# A nanobody against the endoribonuclease Cas2

The surface covered by the nanobody in this study was formed by two helical stretches and an adjoining loop of Cas2, a CRISPR-associated endoribonuclease from Haliscomenobacteraceae. It mixed leucine, alanine and phenylalanine with glutamine, serine and several basic residues. All structures and effects on binding described here came from computation, and none was measured.

Target sequence: MHLISYDIQDDALRLQLAKLLIQFGLHRIQYSVFMGRLKASRLPKLQKALQSLQAGKRWHSEDSIMLLPLHQYSEDNLEFIGPLPDRWLEITEKIHTLIL

Starting nanobody: QVQLVESGGGSVQAGGSLRLSCAASGKIDDIFLVGWFRQAPGKEREGVAALIVIVGMTYYADSVKGRFTVSLDNAKNTVYLQMNSLKPEDTALYYCAALNYLAADPLDPKDYDYWGQGTQVTVSA

Predicted structure:
């Protein structure tokens, strides 16, 4: 399980980043926070694509992307105050879901 | 550092199909994004389709969605544009373009650094 958080100034770049994360099967849990499972074979491809955004013309020097691998303990104890994100049970595997 | 050569253009009747090819050479290991663009006489160059090479993610202009398909042959370092159900409005000079990073808008020609010479597509009524 990975949590990805970002702070991107440019609106178009921020939208493209969100589309990329969705394409990799991650779920938006907050405006700039995505979470989901990544197969070991796909993680390097996502990392490389994210790094290439920094080389782009719209990247500002204060922009950042954080990738955090979550251990099982953190997954099991993750708490949400406020409305749960869409598909929260599926994201956290509280309903038995096969992720490929 | 990157050379792009388009081919496969020609004349076809409306409803017909063409496949364009974009052969890449030079320092191609750094290419992240390949796009297809077109320019009709008297109009601005517009994005048609794009492909993120490493992940296979694709983008299409609304006007071609469902009719055009972009694909990659890694063995030949060639990106294809399959154009089906062609319309007279698709008549244009078609360009292949590439970028060594992921653009914020893969269909915006202003973001691309490397360009081919173009191949003419003419669709008659």
């Amino acid at each position: 399980m990975h949590l990805i958080s970002y702070d991107i100034q440019d609106d178009a770049l921020r939208l493209q980043l969100a589309k990329l994360l969705i394409q990799f099967g991650l779920h938006r849990i907050q405006y700039s926070v995505f979470m989901g499972r990544l197969k070991a074979s796909r993680l390097p491809k996502l990392q490389k694509a994210l790094q290439s955004l920094q080389a782009g013309k719209r990247w500002h020097s204060e922009d950042s992307i954080m990738l955090l691998p979550l251990h099982q303990y953190s997954e099991d104890n993750l708490e949400f105050i406020g409305p749960l994100p869409d598909r929260w049970l599926e994201i956290t595997e509280k309903i038995h879901t096969l992720i490929l | 550092q990157v050379q792009l050569v388009e081919s496969g253009g020609g004349s076809v009747q409306a409803g017909g199909s063409l496949r364009l090819s974009c052969a890449a050479s030079g320092k191609i290991d750094d290419i992240f994004l390949v796009g297809w663009f077109r320019q009709a006489p008297g109009k601005e160059r517009e994005g048609v389709a794009a492909l993120i090479v490493i992940v296979g993610m694709t983008y299409y202009a609304d006007s071609v969605k469902g009719r055009f398909t972009v694909s990659l042959d890694n063995a030949k370092n060639t990106v294809y544009l399959q154009m089906n159900s062609l319309k007279p409005e698709d008549t244009a000079l078609y360009y292949c373009a590439a970028l060594n990073y992921l653009a914020a808008d893969p269909l915006d020609p202003k973001d691309y650094d490397y360009w081919g010479q173009g191949t003419q597509v003419t669709v008659s009524a």

Each design was made from, and compared with, the best one so far, called the parent. Mutations are always in the nanobody, and numbering is sequential along each chain rather than by an antibody scheme.

## 1. Ala103→Thr

Ala103→Thr, in CDR3, left predicted binding essentially unchanged. Neither the starting nanobody nor the mutant could be placed reliably on Cas2, so there were no contacts to compare. The starting sequence remained the parent.

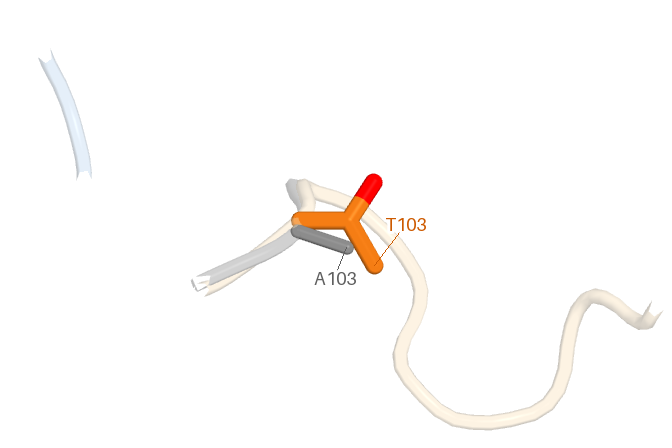
Ala103→Thr, with no target residue near enough to draw; close-ups show the old side chain in gray, the new in orange and target residues in blue. These views use one predicted model apiece and draw its polar contacts as dashes; the text counts only contacts that most of the models share.

## 2. Tyr59→Asp

With Tyr59→Asp in CDR2, the design scored about level with the parent and was not kept. The binding mode was still undefined, so exchanging a ring for a carboxylate revealed little about this position.

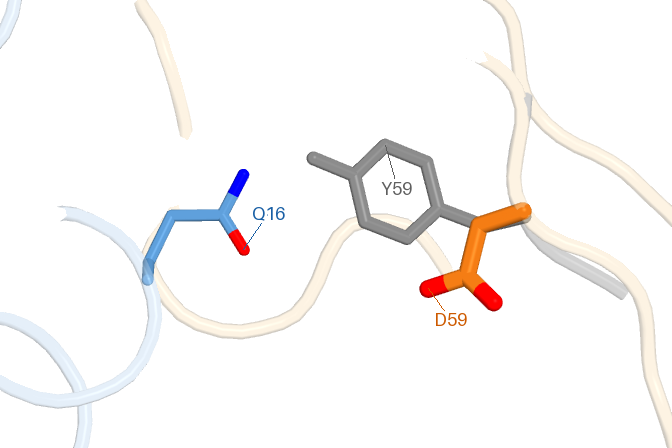
Tyr59→Asp beside target Gln16.

## 3. Leu102→Val and Lys110→Ser

Two CDR3 mutations, Leu102→Val and Lys110→Ser, together made the nanobody more likely to bind, by the model. A defined complex emerged, in which Val102 packed against target Gln16 and Leu53 and made a backbone hydrogen bond to target Ser52. Ser110 only grazed target Lys57. A better fit at 102 or less positive charge near a basic loop could have been responsible. This design became the parent.

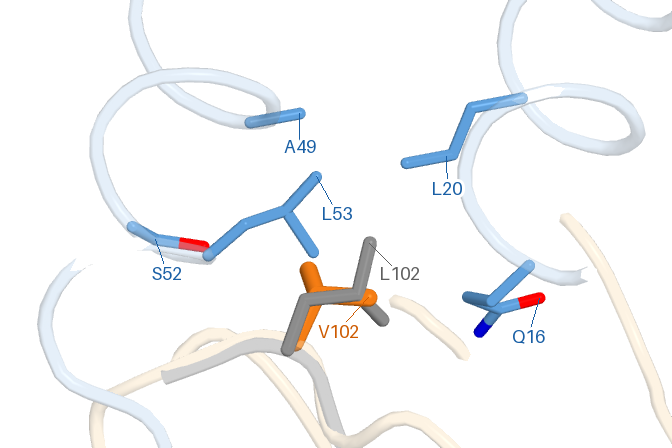
Leu102→Val among target Gln16, Leu20, Ala49, Ser52 and Leu53.

## 4. Ile54→Leu, Tyr59→Arg and Ser110→Gly

Combining Ile54→Leu and Tyr59→Arg in CDR2 with Ser110→Gly was computed to be highly unfavorable, and the design was dropped. In the parent, Ile54 lay against target Lys45 and Lys48, while Tyr59 packed on and hydrogen-bonded to target Gln16. The mutant had no dependable binding mode, a loss that could not be assigned to any one change.

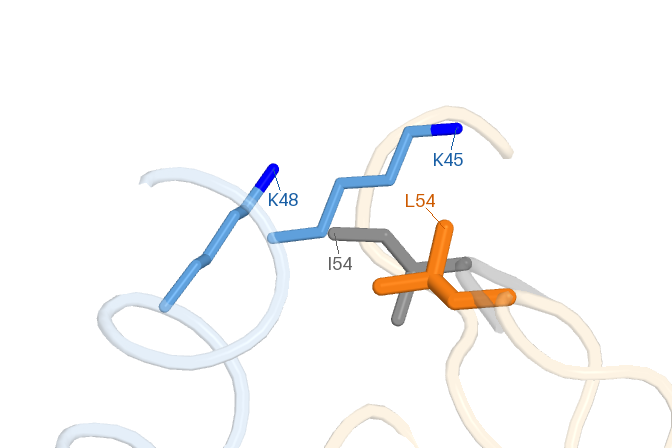
Ile54→Leu beside target Lys45 and Lys48.

## 5. Tyr101→Trp

Tyr101→Trp, in CDR3, was predicted to weaken binding greatly. The tyrosine had rested on target Ser52, Ala55 and Gly56, where a helix ends, and with tryptophan the model no longer settled on a complex. The larger ring system may not have fitted there. Tyrosine was retained.

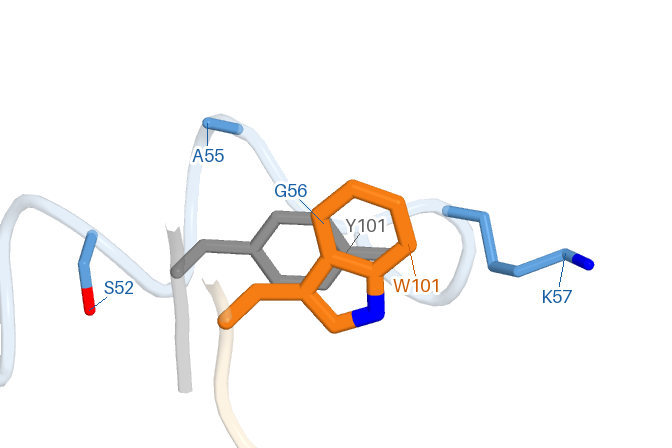
Tyr101→Trp with target Ser52, Ala55, Gly56 and Lys57.

## 6. Val55→Thr and Ala104→Pro

The design carrying Val55→Thr in CDR2 and Ala104→Pro in CDR3 scored far below the parent and was set aside. Val55 had touched target Phe24, and Ala104 target Ala12 and Leu13, but no reliable pose survived the mutations. Either a hydroxyl in a nonpolar contact or a constrained CDR3 backbone could have been the cause.

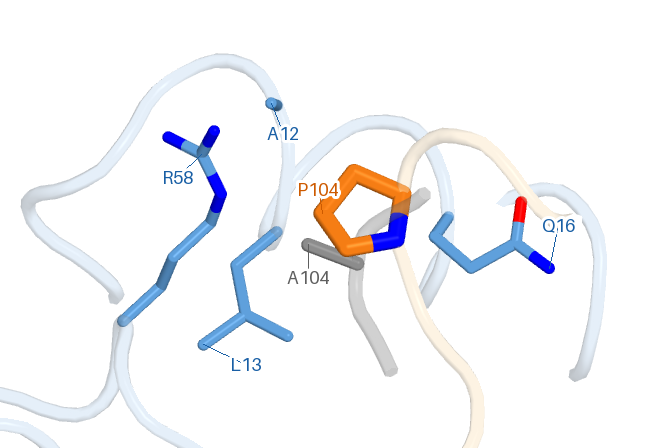
Ala104→Pro near target Ala12, Leu13, Gln16 and Arg58.

## 7. Val102→Pro

The predicted effect of Val102→Pro was strongly negative, so valine stayed. Its packing on target Gln16 and Leu53 and its backbone bond to target Ser52 gave way to an undefined complex. Proline is close to valine in size but restricts the main chain and lacks an amide hydrogen, which suggested that backbone geometry mattered here.

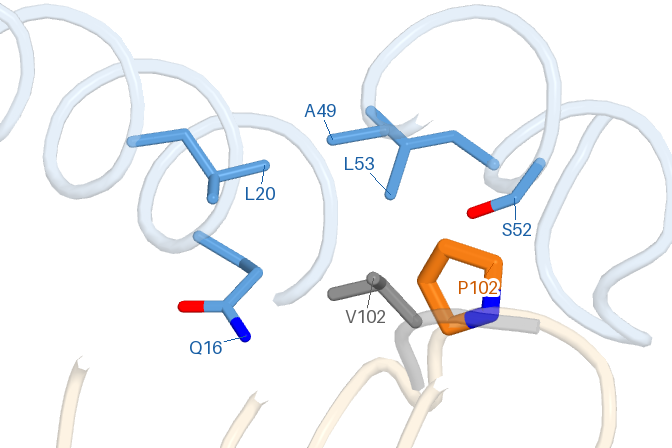
Val102→Pro, laid onto the parent's pose, with target Gln16, Leu20, Ala49, Ser52 and Leu53.

## 8. Val55→Ala, Gly56→Asp and Ala103→Thr

Val55→Ala and Gly56→Asp in CDR2, together with Ala103→Thr, were predicted to strengthen binding. The nanobody's Ala55 kept the contact with target Phe24 and gained a backbone hydrogen bond to target Gln23. Asp56 made another to Gln23, where glycine had had no steady partner. Thr103 preserved the backbone bond that alanine had made to target Gln16. Closer pairing of CDR2 with Gln23 was a plausible explanation, although no mutation could be credited alone. All three were carried forward.

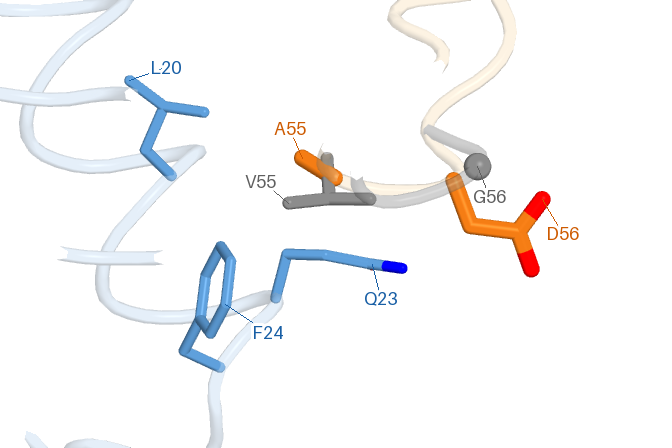
Val55→Ala and Gly56→Asp beside target Leu20, Gln23 and Phe24.

## 9. Phe32→Leu

In CDR1, Phe32→Leu was computed to be favorable and entered the parent. Phenylalanine had packed on target Lys48 and Ser52, whereas leucine touched only Lys48. The contacts did not explain the gain, though a smaller nonpolar group may have sat more easily against the helix.

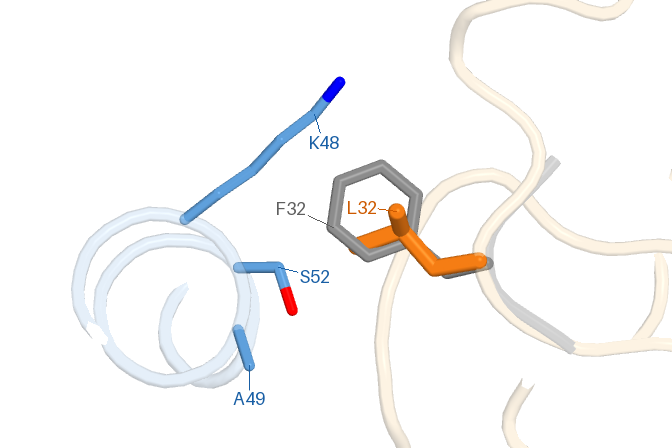
Phe32→Leu facing target Lys48, Ala49 and Ser52.

## 10. Ile54→Glu

Ile54→Glu made the nanobody much less likely to bind, by the model, and was discarded. Glutamate still packed on target Lys45 and Lys48 and added a salt bridge to Lys48. Elsewhere, the nanobody's Asp29 gained a backbone bond to Lys48, while Asp56 lost its bond to target Gln23. Lysine has a long hydrocarbon stem, and covering it with isoleucine was apparently worth more than pairing with its charge.

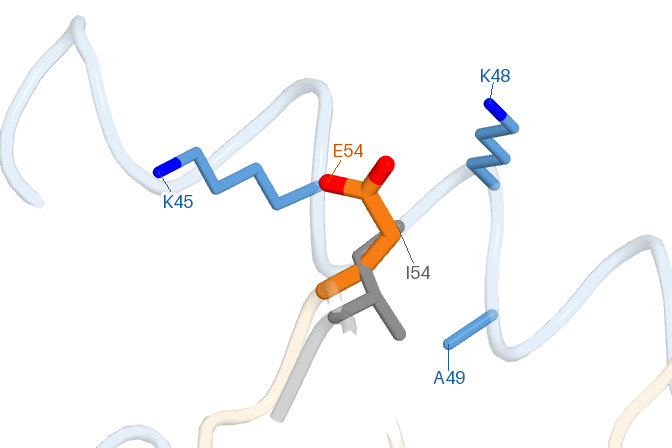
Ile54→Glu with target Lys45, Lys48 and Ala49.

## 11. Asp29→Tyr and Leu32→Gln

For the CDR1 pair Asp29→Tyr and Leu32→Gln, the predicted effect was sharply negative, and neither was kept. Tyr29 made a backbone bond to target Lys48, which aspartate had only brushed, and Gln32 contacted target Ser52 instead of Lys48. Ser110 gained a backbone bond to target Lys57, but those from Asp56 to target Gln23 and Thr103 to target Gln16 disappeared. The new bonds seemingly did not make up for the old.

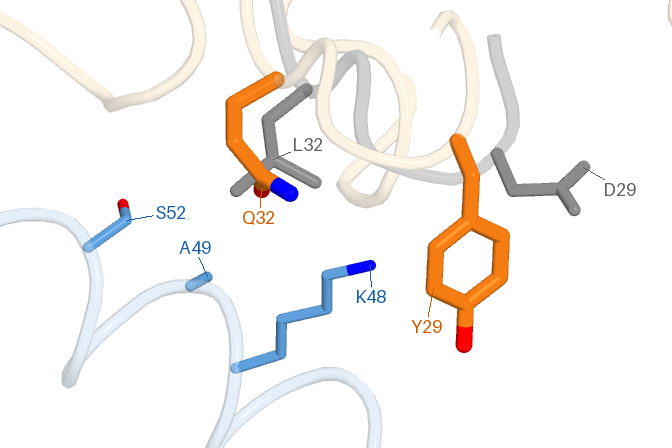
Leu32→Gln and Asp29→Tyr near target Lys48, Ala49 and Ser52.

## 12. Leu33→Ser

With Leu33→Ser in CDR1, the design scored above the parent and replaced it. Neither residue made steady contact with Cas2, so the effect was presumably indirect, perhaps through the seating of the loops. Asp29 gained a backbone bond to target Lys48, Val102 reached target Ala49, and Asp105 packed on target Arg58, while Ala104 left target Ala12.

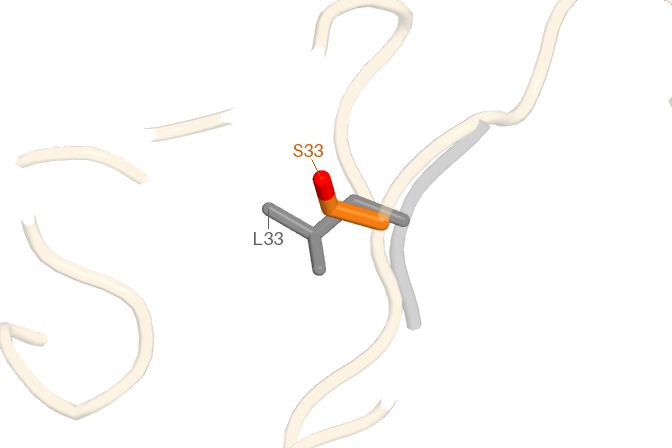
Leu33→Ser, with no target residue close enough to be shown.

## 13. Val102→Leu

Restoring the original residue through Val102→Leu was predicted to weaken binding severely. Leucine kept target Leu53 and the backbone bond to Ser52, and exchanged Ala49 for Gln16 and Leu20. Ala104 regained target Ala12, but CDR2 lost its packing on target Phe24 and one bond to Gln23, and Asp105 stopped packing on target Arg58. The longer side chain probably shifted the nanobody at the expense of these other contacts. Valine was retained.

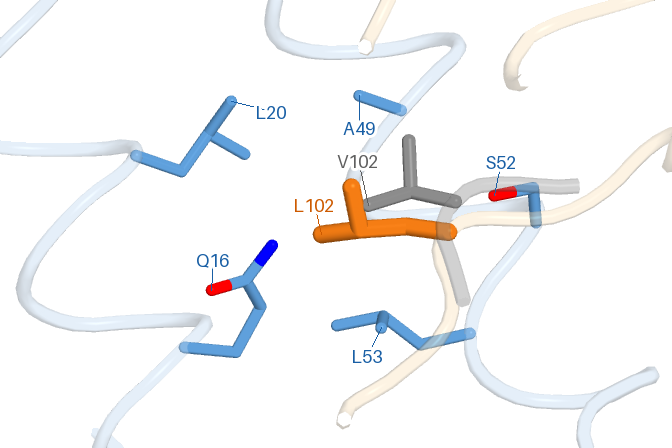
Val102→Leu among target Gln16, Leu20, Ala49, Ser52 and Leu53.

## 14. Asp29→Glu and Val102→Asn

Asp29→Glu with Val102→Asn was computed to be very unfavorable, leaving the parent in place. No credible complex remained to preserve the bond from Asp29 to target Lys48 or the contacts of Val102. A polar amide would be a poor partner for target Ala49 and Leu53, but the longer acid at 29 may also have contributed.

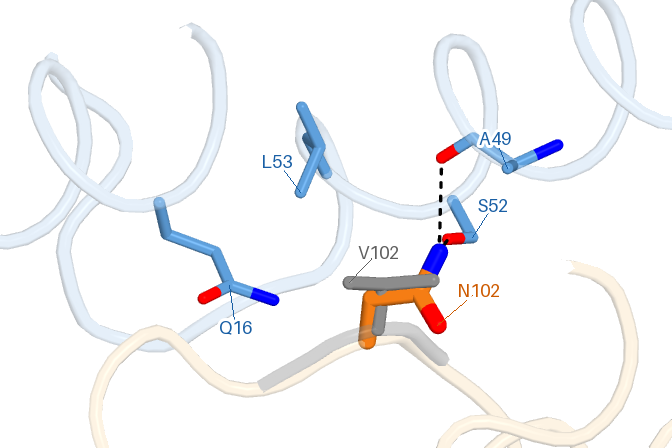
Val102→Asn with target Gln16, Ala49, Ser52 and Leu53.

## 15. Tyr59→Lys

Tyr59→Lys scored well below the parent, a large drop, and was rejected. Tyrosine's hydrogen bond to target Gln16 vanished, and lysine found no steady partner, possibly disfavored by nearby target Lys19. Although Ala104 regained target Ala12, Asp29 lost its bond to target Lys48, and Asp105 lost both its packing and its salt bridge with target Arg58.

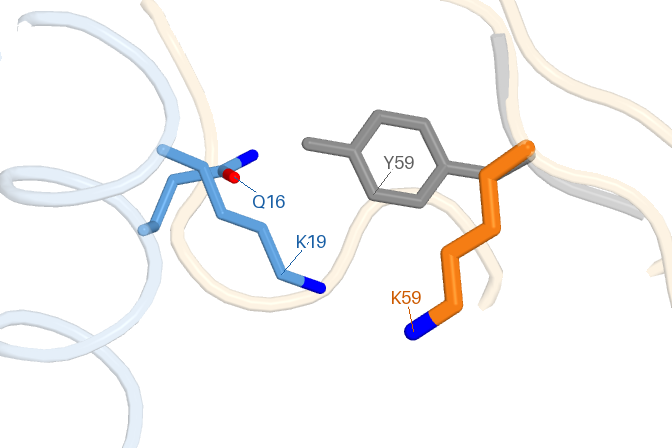
Tyr59→Lys near target Gln16 and Lys19.

## 16. Tyr101→Gln and Asp105→Trp

In CDR3, Tyr101→Gln and Asp105→Trp left the nanobody less likely to bind, by the model, and were not adopted. Gln101 kept target Ser52 and Ala55 but missed target Gly56. Trp105 packed on target Ala12 and Arg58, and the salt bridge to Arg58 passed to the nanobody's Asp111. That substitute may have softened the loss, which could not be divided between the mutations.

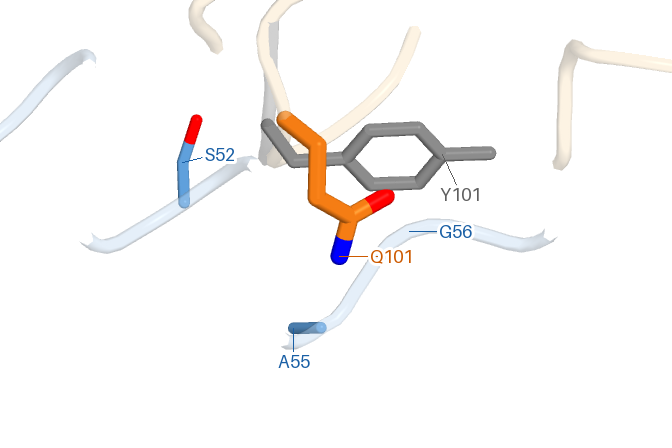
Tyr101→Gln against target Ser52, Ala55 and Gly56.

## 17. Ile54→Ala and Val102→Leu

Ile54→Ala combined with Val102→Leu had a large negative predicted effect and was not kept. Isoleucine had packed on target Lys45, Lys48 and Ala49, whereas alanine only skimmed target Phe24 and Lys45. Leu102 again traded target Ala49 for Gln16, and Ala104 regained target Ala12. Asp56 and Thr103 lost their backbone bonds, and Asp105 its packing on target Arg58. Because Leu102 alone had been very unfavorable, the cost of Ala54 remained uncertain.

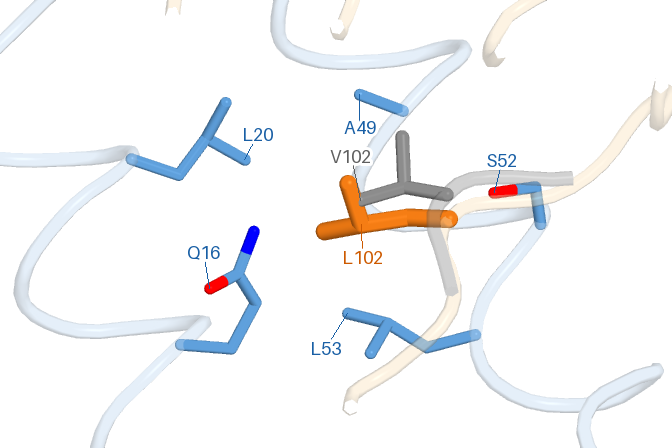
Val102→Leu beside target Gln16, Leu20, Ala49, Ser52 and Leu53.

## What the target wants from a binder

Design 12 was the best overall, with a confidently modelled interface, and scored far above the start. It carried Phe32→Leu, Leu33→Ser, Val55→Ala, Gly56→Asp, Leu102→Val, Ala103→Thr and Lys110→Ser.

Final nanobody: QVQLVESGGGSVQAGGSLRLSCAASGKIDDILSVGWFRQAPGKEREGVAALIVIADMTYYADSVKGRFTVSLDNAKNTVYLQMNSLKPEDTALYYCAALNYVTADPLDPSDYDYWGQGTQVTVSA

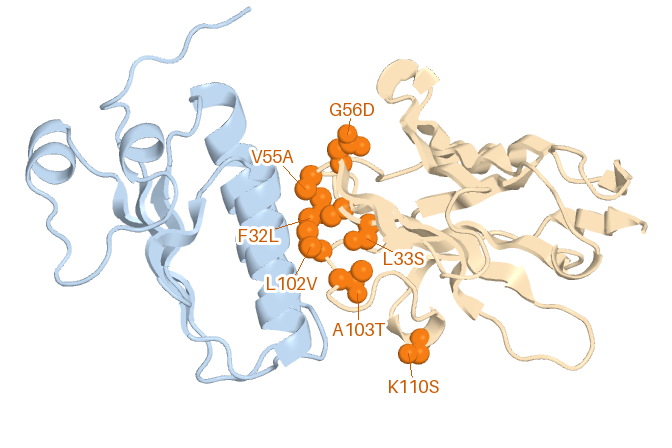
The final complex, with Cas2 in pale blue, the nanobody in pale orange and side chains that differ from the start as orange spheres.

In CDR3, the predictions favored compact, nonpolar Val102 against target Ala49 and Leu53, and Tyr101 over the helix end. Backbone bonds joined nanobody positions 102 and 103 to target Ser52 and Gln16. Ala104 lay on target Leu13 and Gln16, and acidic Asp105 paired with target Arg58.

In CDR2, they favored nonpolar Ile54 on target Lys45 and Lys48, and Tyr59 hydrogen-bonded to target Gln16. The backbone at 55 and 56 met target Gln23, while Met57 covered target Lys19, Leu20 and Gln23. In CDR1, the preferred arrangement surrounded target Lys48 with Leu32, the backbone of Asp29 and a salt bridge from Asp30, with small Ser33 out of contact.

Single mutations argued against leucine or proline at nanobody position 102, tryptophan at 101, glutamate at 54 and lysine at 59. On this basic surface, the predictions did not favor even a new salt bridge when it came at the cost of a well-fitted nonpolar side chain.